# Editing a minibinder against a CS1 type fimbrial subunit

The target is the CS1 type fimbrial major subunit from Rhodobacterales.

Target sequence: MRVFMPMLLALLLAAPLQAAELNERYDQMGTLSITLDGETRNLVIPYDTERDRGNAEQKMIMGSFLTINVLGRTVGDDGMPGSPMVQVTLQRRSGDMQLLSVEMFDEEGYAAPLSMGPDGGKGTLTSFEMTEDNQVSATVEGELLRLADYTSEPKVAEGATPQPTTISFSVTLAPLEE

Starting binder: MYTLKEVKEAIIMYLASGSIPSFVKVEDYDLDEELKEKLQKAFDEGDREVVKSILEEVIELIEQ

Computed backbone of the complex, before any changes:
Amino acid sequence: MRVFMPMLLALLLAAPLQAAELNERYDQMGTLSITLDGETRNLVIPYDTERDRGNAEQKMIMGSFLTINVLGRTVGDDGMPGSPMVQVTLQRRSGDMQLLSVEMFDEEGYAAPLSMGPDGGKGTLTSFEMTEDNQVSATVEGELLRLADYTSEPKVAEGATPQPTTISFSVTLAPLEE
Amino acid sequence: MYTLKEVKEAIIMYLASGSIPSFVKVEDYDLDEELKEKLQKAFDEGDREVVKSILEEVIELIEQ
Repeated sequence: MRVFMPMLLALLLAAPLQAAELNERYDQMGTLSITLDGETRNLVIPYDTERDRGNAEQKMIMGSFLTINVLGRTVGDDGMPGSPMVQVTLQRRSGDMQLLSVEMFDEEGYAAPLSMGPDGGKGTLTSFEMTEDNQVSATVEGELLRLADYTSEPKVAEGATPQPTTISFSVTLAPLEE
Repeated sequence: MYTLKEVKEAIIMYLASGSIPSFVKVEDYDLDEELKEKLQKAFDEGDREVVKSILEEVIELIEQ
């Protein structure tokens, strides 16, 4: 059936799970998937080639604490990384990698994120793998809670209810410097 | 160079997370050198009140 092959191929190539193609300014370092209250978003972890900055990094804090920070972003219709976006911070202190925090910045704006952390919901790092080639994959499970406005001390917003959350990410990090 | 809007976003993310955003560096912010030095010191010391004060200055600069 040759009559449909050119059009069908074009449609198949244009029908990925992503909302829009990432602008050529950015390379993709990885992906982040979040399921929030049963609804899944597939985000990208970009590398800004103009600023030479990744939206993910690893670094050693105080010479001993390997810290991994990733930021998954929605790709807008113009191909630019934006909101909603999800930040995950992991840290290894004395052997085991642990979840420090998750923040999701959504249509409520940046001032009142959904959170896992000391002042937010509960979360745990349920799997973590890192290769010698700095390829990291991880899963986080728990609950996000909406925080009140950042202009006060961080606290759960009035009326916030826990929202069941699963996060998975896979990313290639630049090697540690130093 | 990060625009004032991008700087505002980075500061809010710091305040929300309690950590310095990994994707931006203060040295690249579109702020004068005095304000960048003050902000970097506040980040290094974990001084949230100084960071909030600087955020207000950034917001005022955007609204000019």

All structures and binding changes here come from a model's predictions of each variant's interface, not from measurement.

## Round 1: I12Q+S22P

In the binder, I12 on helix 1 rests against the target's Y110, A111 and Y150, and loop residue S22 touches the target's E57. Given I12Q+S22P, the model would expect diminished binding, so the starting design remains the running best.

The variant has no reliable placement on the target. A polar glutamine may suit that largely hydrophobic patch poorly, although the two edits cannot be separated.

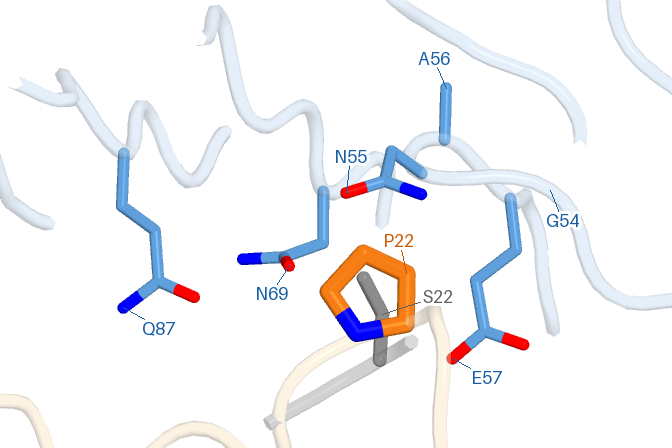
S22P near the target's N55, E57 and N69, with the old side chain gray, the new one orange and target residues blue. Each close-up shows one of several predicted models, with close polar atoms joined by dashes; the discussion ignores those that don't recur across predictions.

## Round 2: L15I+R48M

The binder's L15, on helix 1, lies against the target's Y150, while R48 on helix 3 meets the target's P154. On a quick pass, L15I+R48M seems to hurt predicted binding and is dropped.

The model cannot settle on a bound arrangement. Isoleucine branches closer to the backbone than leucine, and methionine lacks arginine's hydrogen-bond donors; either could matter.

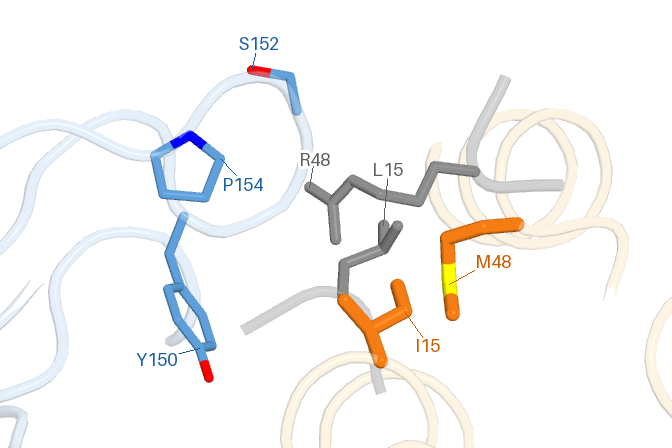
L15I+R48M beside the target's Y150, S152 and P154.

## Round 3: S22P+E63K

Binder S22 touches the target's E57, and E63, late in helix 3, has no lasting contact with the target. In terms of predicted binding, S22P+E63K is a step backward from the running best, which stays.

Again the docking is uncertain. Proline is common to this round and round 1, but each time a second edit could be responsible.

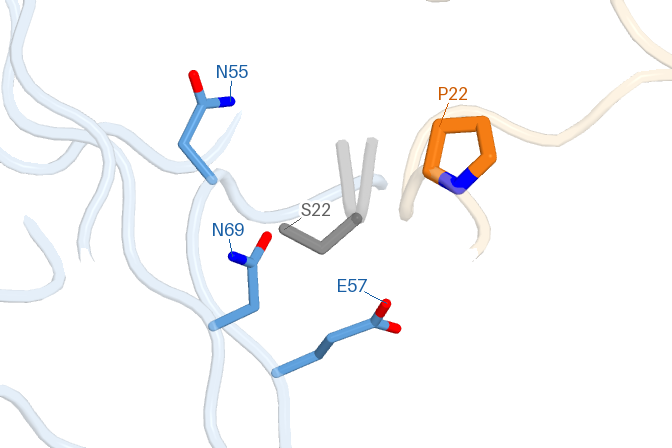
S22P with the target's N55, E57 and N69.

## Round 4: A16N+I59W

The binder's A16, on helix 1, sits against the target's P113, and I59 on helix 3 only grazes the target's Y150. The A16N+I59W variant should, by prediction, bind far less tightly than the running best, and is discarded.

No dependable complex emerges. Asparagine is polar and a poor helix former, while tryptophan may be too bulky for its site.

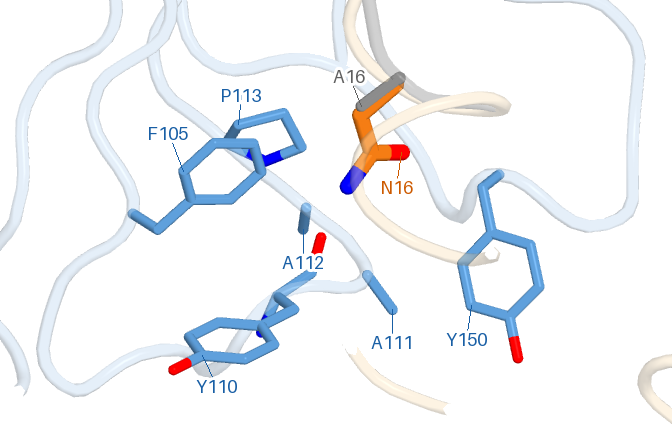
A16N laid onto the earlier design's pose, near the target's F105, A111, P113 and Y150.

## Round 5: Y2D+A16V+S19Q

Binder Y2, at the start of helix 1, leans on the target's R51, and A16 on its P113; loop residue S19 has no regular partner. In the model, Y2D+A16V+S19Q seems to bind much more strongly and becomes the running best.

D2 forms salt bridges with the target's R51 and R53. V16 reaches the target's F105, A111, P113 and Y150, while Q19 brushes Q87, T89, L100 and S101. Elsewhere, binder P21 meets target L71, and binder S22 hydrogen-bonds to the target backbone at G54 and N55. Charge pairing and fuller hydrophobic packing are both plausible causes, but no edit is isolated.

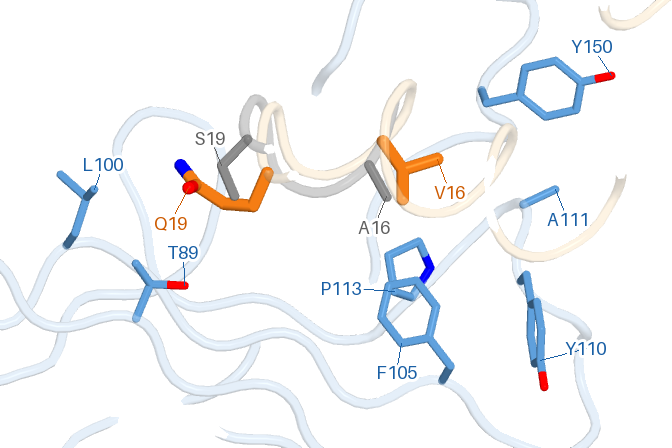
A16V+S19Q among the target's T89, F105, A111, P113 and Y150.

## Round 6: A10I+F23Y

Binder A10, in helix 1, makes no consistent target contact. Loop residue F23 lies on the target's N55 and L71, and its backbone hydrogen-bonds to target R53. Given A10I+F23Y, the model would expect greatly diminished binding, so neither edit is kept.

The binder's position becomes uncertain. Isoleucine might crowd the binder's own fold, or the tyrosine hydroxyl might not fit this loop conformation.

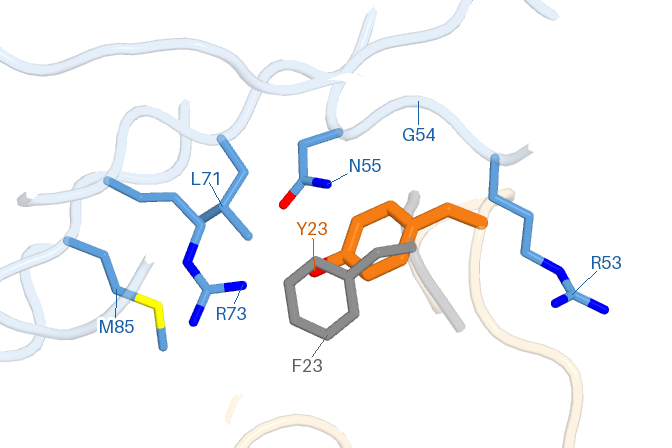
F23Y near the target's R53, G54, N55 and L71.

## Round 7: S22P+F23Y

Binder S22 now hydrogen-bonds to the target backbone from G54 to A56 and to N69, and touches A56 and E57. F23 still lies on the target's N55 and L71. At first look, S22P+F23Y helps predicted binding, and it becomes the running best.

P22 nestles against the target's N55, A56, E57, N69 and L71. Y23 keeps the ring contacts and makes a backbone-to-backbone hydrogen bond with target G54. Binder P21 leaves L71, and binder K25 sits near the like-charged target R53.

Proline may hold the loop in a shape that fits these strands. Both edits appeared earlier in losing variants, so either their partners were at fault or their value depends on context.

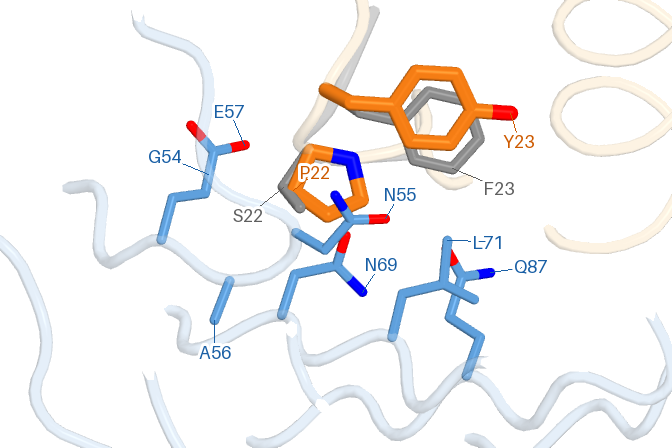
S22P+F23Y against the target's G54, N55, E57, N69 and L71.

## Round 8: M13I+K25S

The binder's M13, on helix 1, spans the target's L71, M85, F105 and Y110. Loop residue K25 lies against target R53 despite their shared positive charge. For modelled binding, M13I+K25S falls behind the running best and is set aside.

I13 keeps M85, F105 and Y110 but loses L71, as does binder P22. S25 still touches R53, without the repulsion. The shorter, branched isoleucine probably fills the patch less well than methionine, though the serine may also contribute.

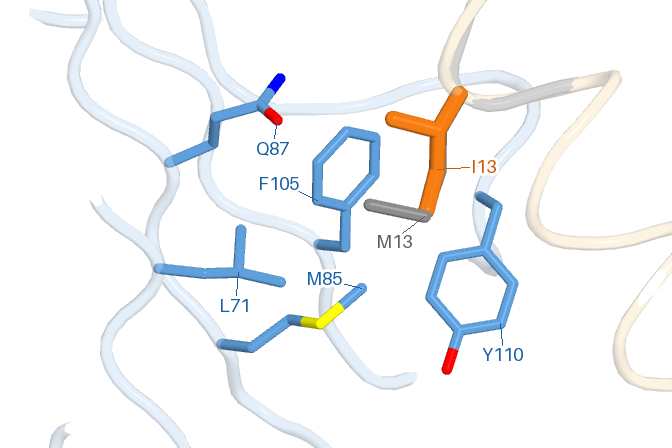
M13I beside the target's L71, M85, F105 and Y110.

## Round 9: E6R+Y29F

Binder E6, in helix 1, forms a salt bridge with the target's R51, which binder loop residue Y29 just skims. The E6R+Y29F variant is expected to bind far less tightly than the running best and goes no further.

The model finds no convincing docking. Replacing an attractive charge pair with facing arginines is the likeliest cause, although Y29F is not tested alone.

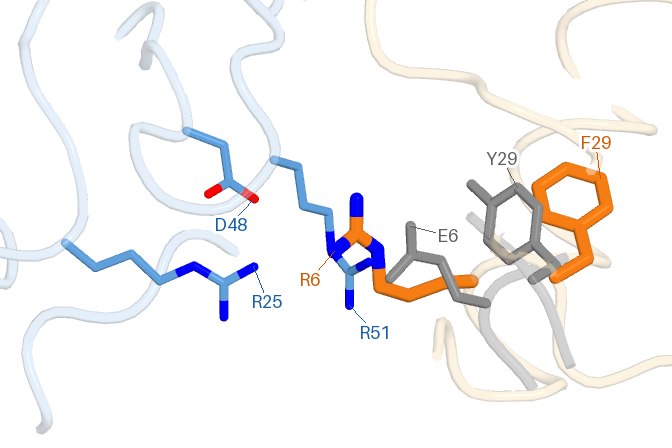
E6R+Y29F near the target's R25, D48 and R51.

## Round 10: I12V+P22N+E27V

Binder I12 touches the target's Y110 and A111, P22 sits among its N55, A56, E57, N69 and L71, and loop residue E27 has no stable partner. It seems from the prediction that I12V+P22N+E27V binds much less strongly than the running best, which is retained.

The complex is poorly defined. Valine shortens a hydrophobic contact at position 12, and asparagine gives up proline's rigidity, so several losses may add together.

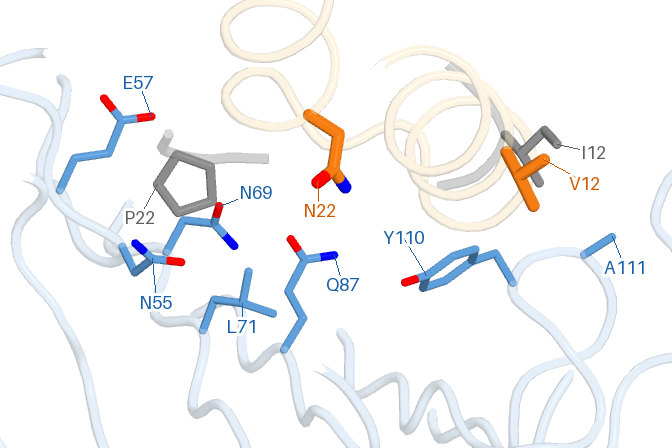
P22N+I12V overlaid on the earlier pose, with the target's N55, N69, L71, Y110 and A111.

## Round 11: L15F+K25A

Binder L15 rests on the target's Y150, and K25 remains beside the target's R53. Given L15F+K25A, the model would expect sharply diminished binding, and the running best stands.

No trustworthy arrangement is found. Phenylalanine may be too large beside Y150, or alanine may sacrifice useful packing by the lysine's long chain.

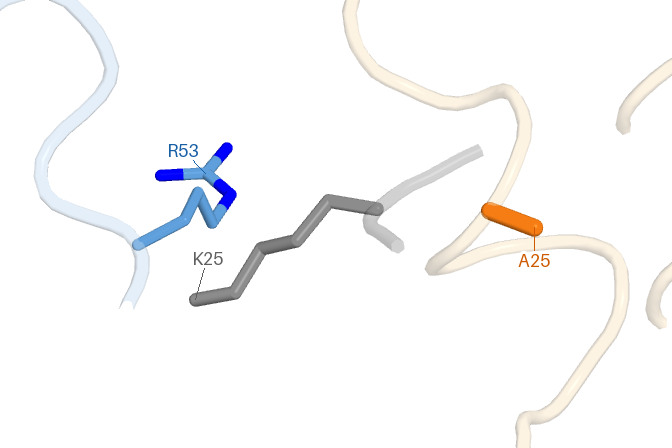
K25A superimposed on the earlier pose, next to the target's R53.

## Round 12: K25L+E27Q+L55A

In the binder's loop, K25 contacts target R53 and E27 has no persistent contact; on helix 3, L55 presses against target Y150. On a quick reading, K25L+E27Q+L55A hurts predicted binding badly and is not carried forward.

The binder lacks a clear placement. Trimming L55 to alanine plausibly removes support for Y150, but the loop edits share the suspicion.

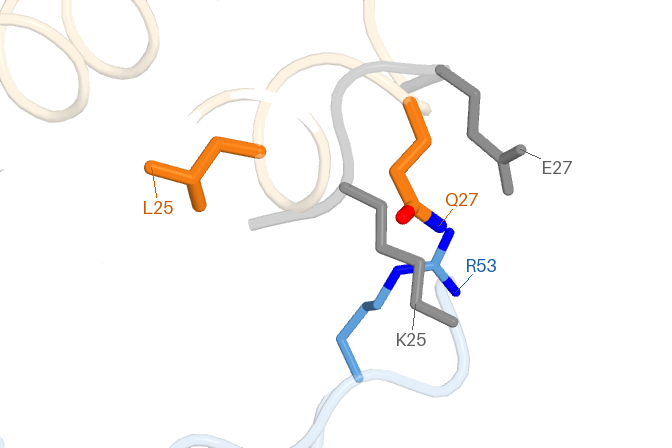
E27Q+K25L placed on the earlier pose, beside the target's R53.

## Round 13: K25E+K52W

Binder K25 faces the target's R53, while K52 on helix 3 makes only glancing contact with target Y150. In terms of computed binding, K25E+K52W is a long step backward, leaving the running best unchanged.

There is no reliable complex to inspect. Glutamate ought to complement R53, so charge at that position does not explain the result. The bulky tryptophan may interfere near Y150, or the lysine at 25 may matter for other reasons.

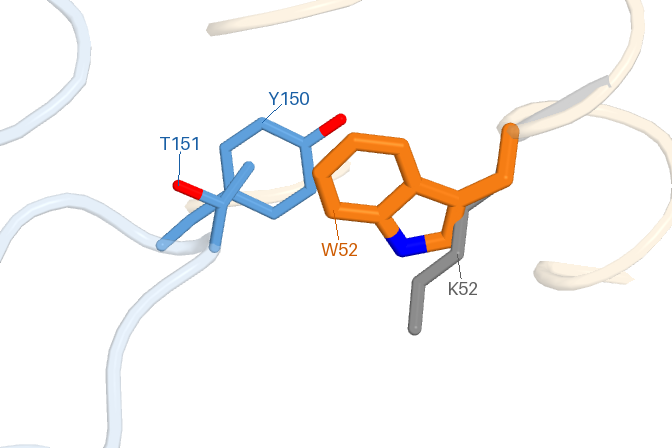
K52W laid over the earlier pose, near the target's Y150 and T151.

## Round 14: E9G+M13L+Q19S

Binder E9, in helix 1, both touches and hydrogen-bonds to the target's Y110. M13 covers the target's L71, M85, F105 and Y110, and Q19 meets its T89. The model suggests E9G+M13L+Q19S should bind far less tightly than the running best, so it is dropped.

The docking is again unresolved. Glycine removes the side chain that engages Y110 and tends to destabilize helices, while the other edits shorten contacting side chains.

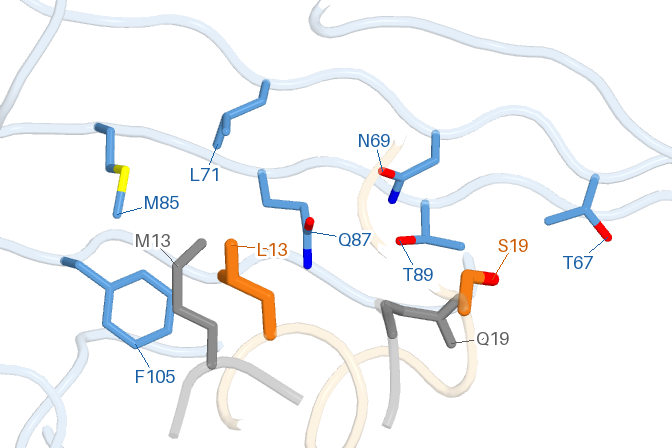
M13L+Q19S near the target's L71, M85, Q87, T89 and F105.

## Round 15: V16A+Q19V

Binder V16 contacts the target's A111, P113 and Y150, and Q19 lies against its T89. It seems that V16A+Q19V binds more strongly in the model, and it takes over as the running best.

A16 keeps A111 and P113 but gives up Y150, while V19 settles on target Q87. Binder S17 loses a hydrogen bond to Q87, and K25 no longer holds its charge close to target R53. The contacts alone do not explain the gain, though a compact valine may fit the strand surface better. Evidently the valine at 16 from round 5 is not essential.

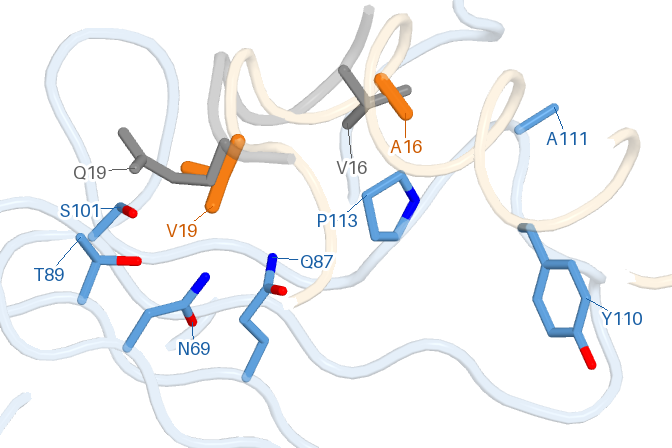
V16A+Q19V with the target's Q87, T89, A111 and P113.

## Round 16: V19S+Y23F

In the binder's loop, V19 rests on the target's Q87, and Y23 on its N55 and L71. Given V19S+Y23F, the model would expect much weaker binding, so both edits are rejected.

S19 only brushes the target's N69, Q87, T89 and S101. F23 keeps the same partners as tyrosine, and binder R48 gains a hydrogen bond to the backbone of target S152. Looser packing at position 19 is the more visible explanation, but the missing hydroxyl at 23 could also matter.

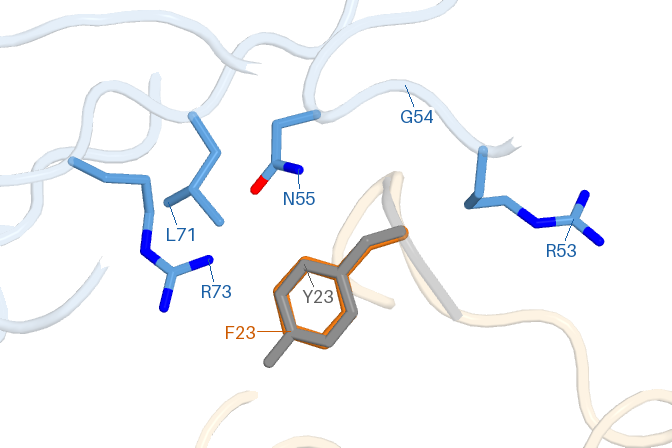
Y23F beside the target's R53, G54, N55 and L71.

## The final design

The overall best is the round 15 design, which differs from the start by Y2D+S19V+S22P+F23Y. Its predicted binding is far better, and the model is confident of its interface.

Final sequence: MDTLKEVKEAIIMYLASGVIPPYVKVEDYDLDEELKEKLQKAFDEGDREVVKSILEEVIELIEQ

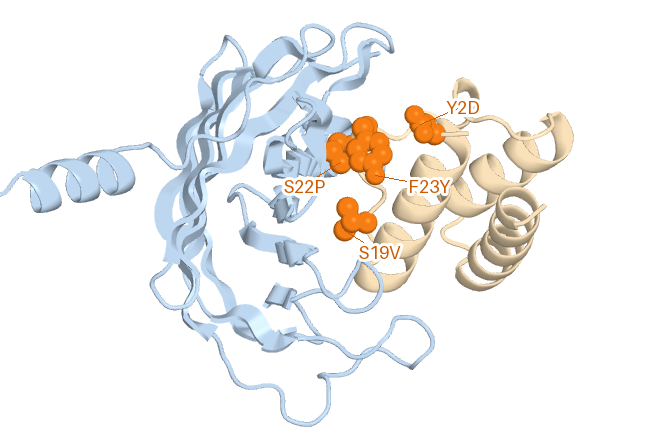
The whole final complex, with the target pale blue, the binder pale orange and side chains that differ from the start as orange spheres.

## What this target wants from a binder

The predictions favor a hydrophobic face on the binder's helix 1: I12 against the target's Y110, A111 and Y150, a long, flexible M13 across L71, M85, F105 and Y110, and a small nonpolar residue at 16 beside P113. Binder leucines 15 and 55 flank target Y150. Acidic side chains suit binder position 6, opposite target R51, and position 9, beside target Y110. D2 arrives with a large gain but has no steady contact in the final complex.

In the binder's loop, the model prefers valine at 19 on target Q87, with proline at 22 and tyrosine at 23 over target N55 and L71. Every variant replacing K25 fares worse, despite the neighboring target R53.

The predictions argue against a positive charge facing target R51, polar or shortened replacements for the binder's hydrophobic anchors at 12, 13 and 55, and added bulk around target Y150. Since every edit comes with a partner, these preferences are inferences from combinations.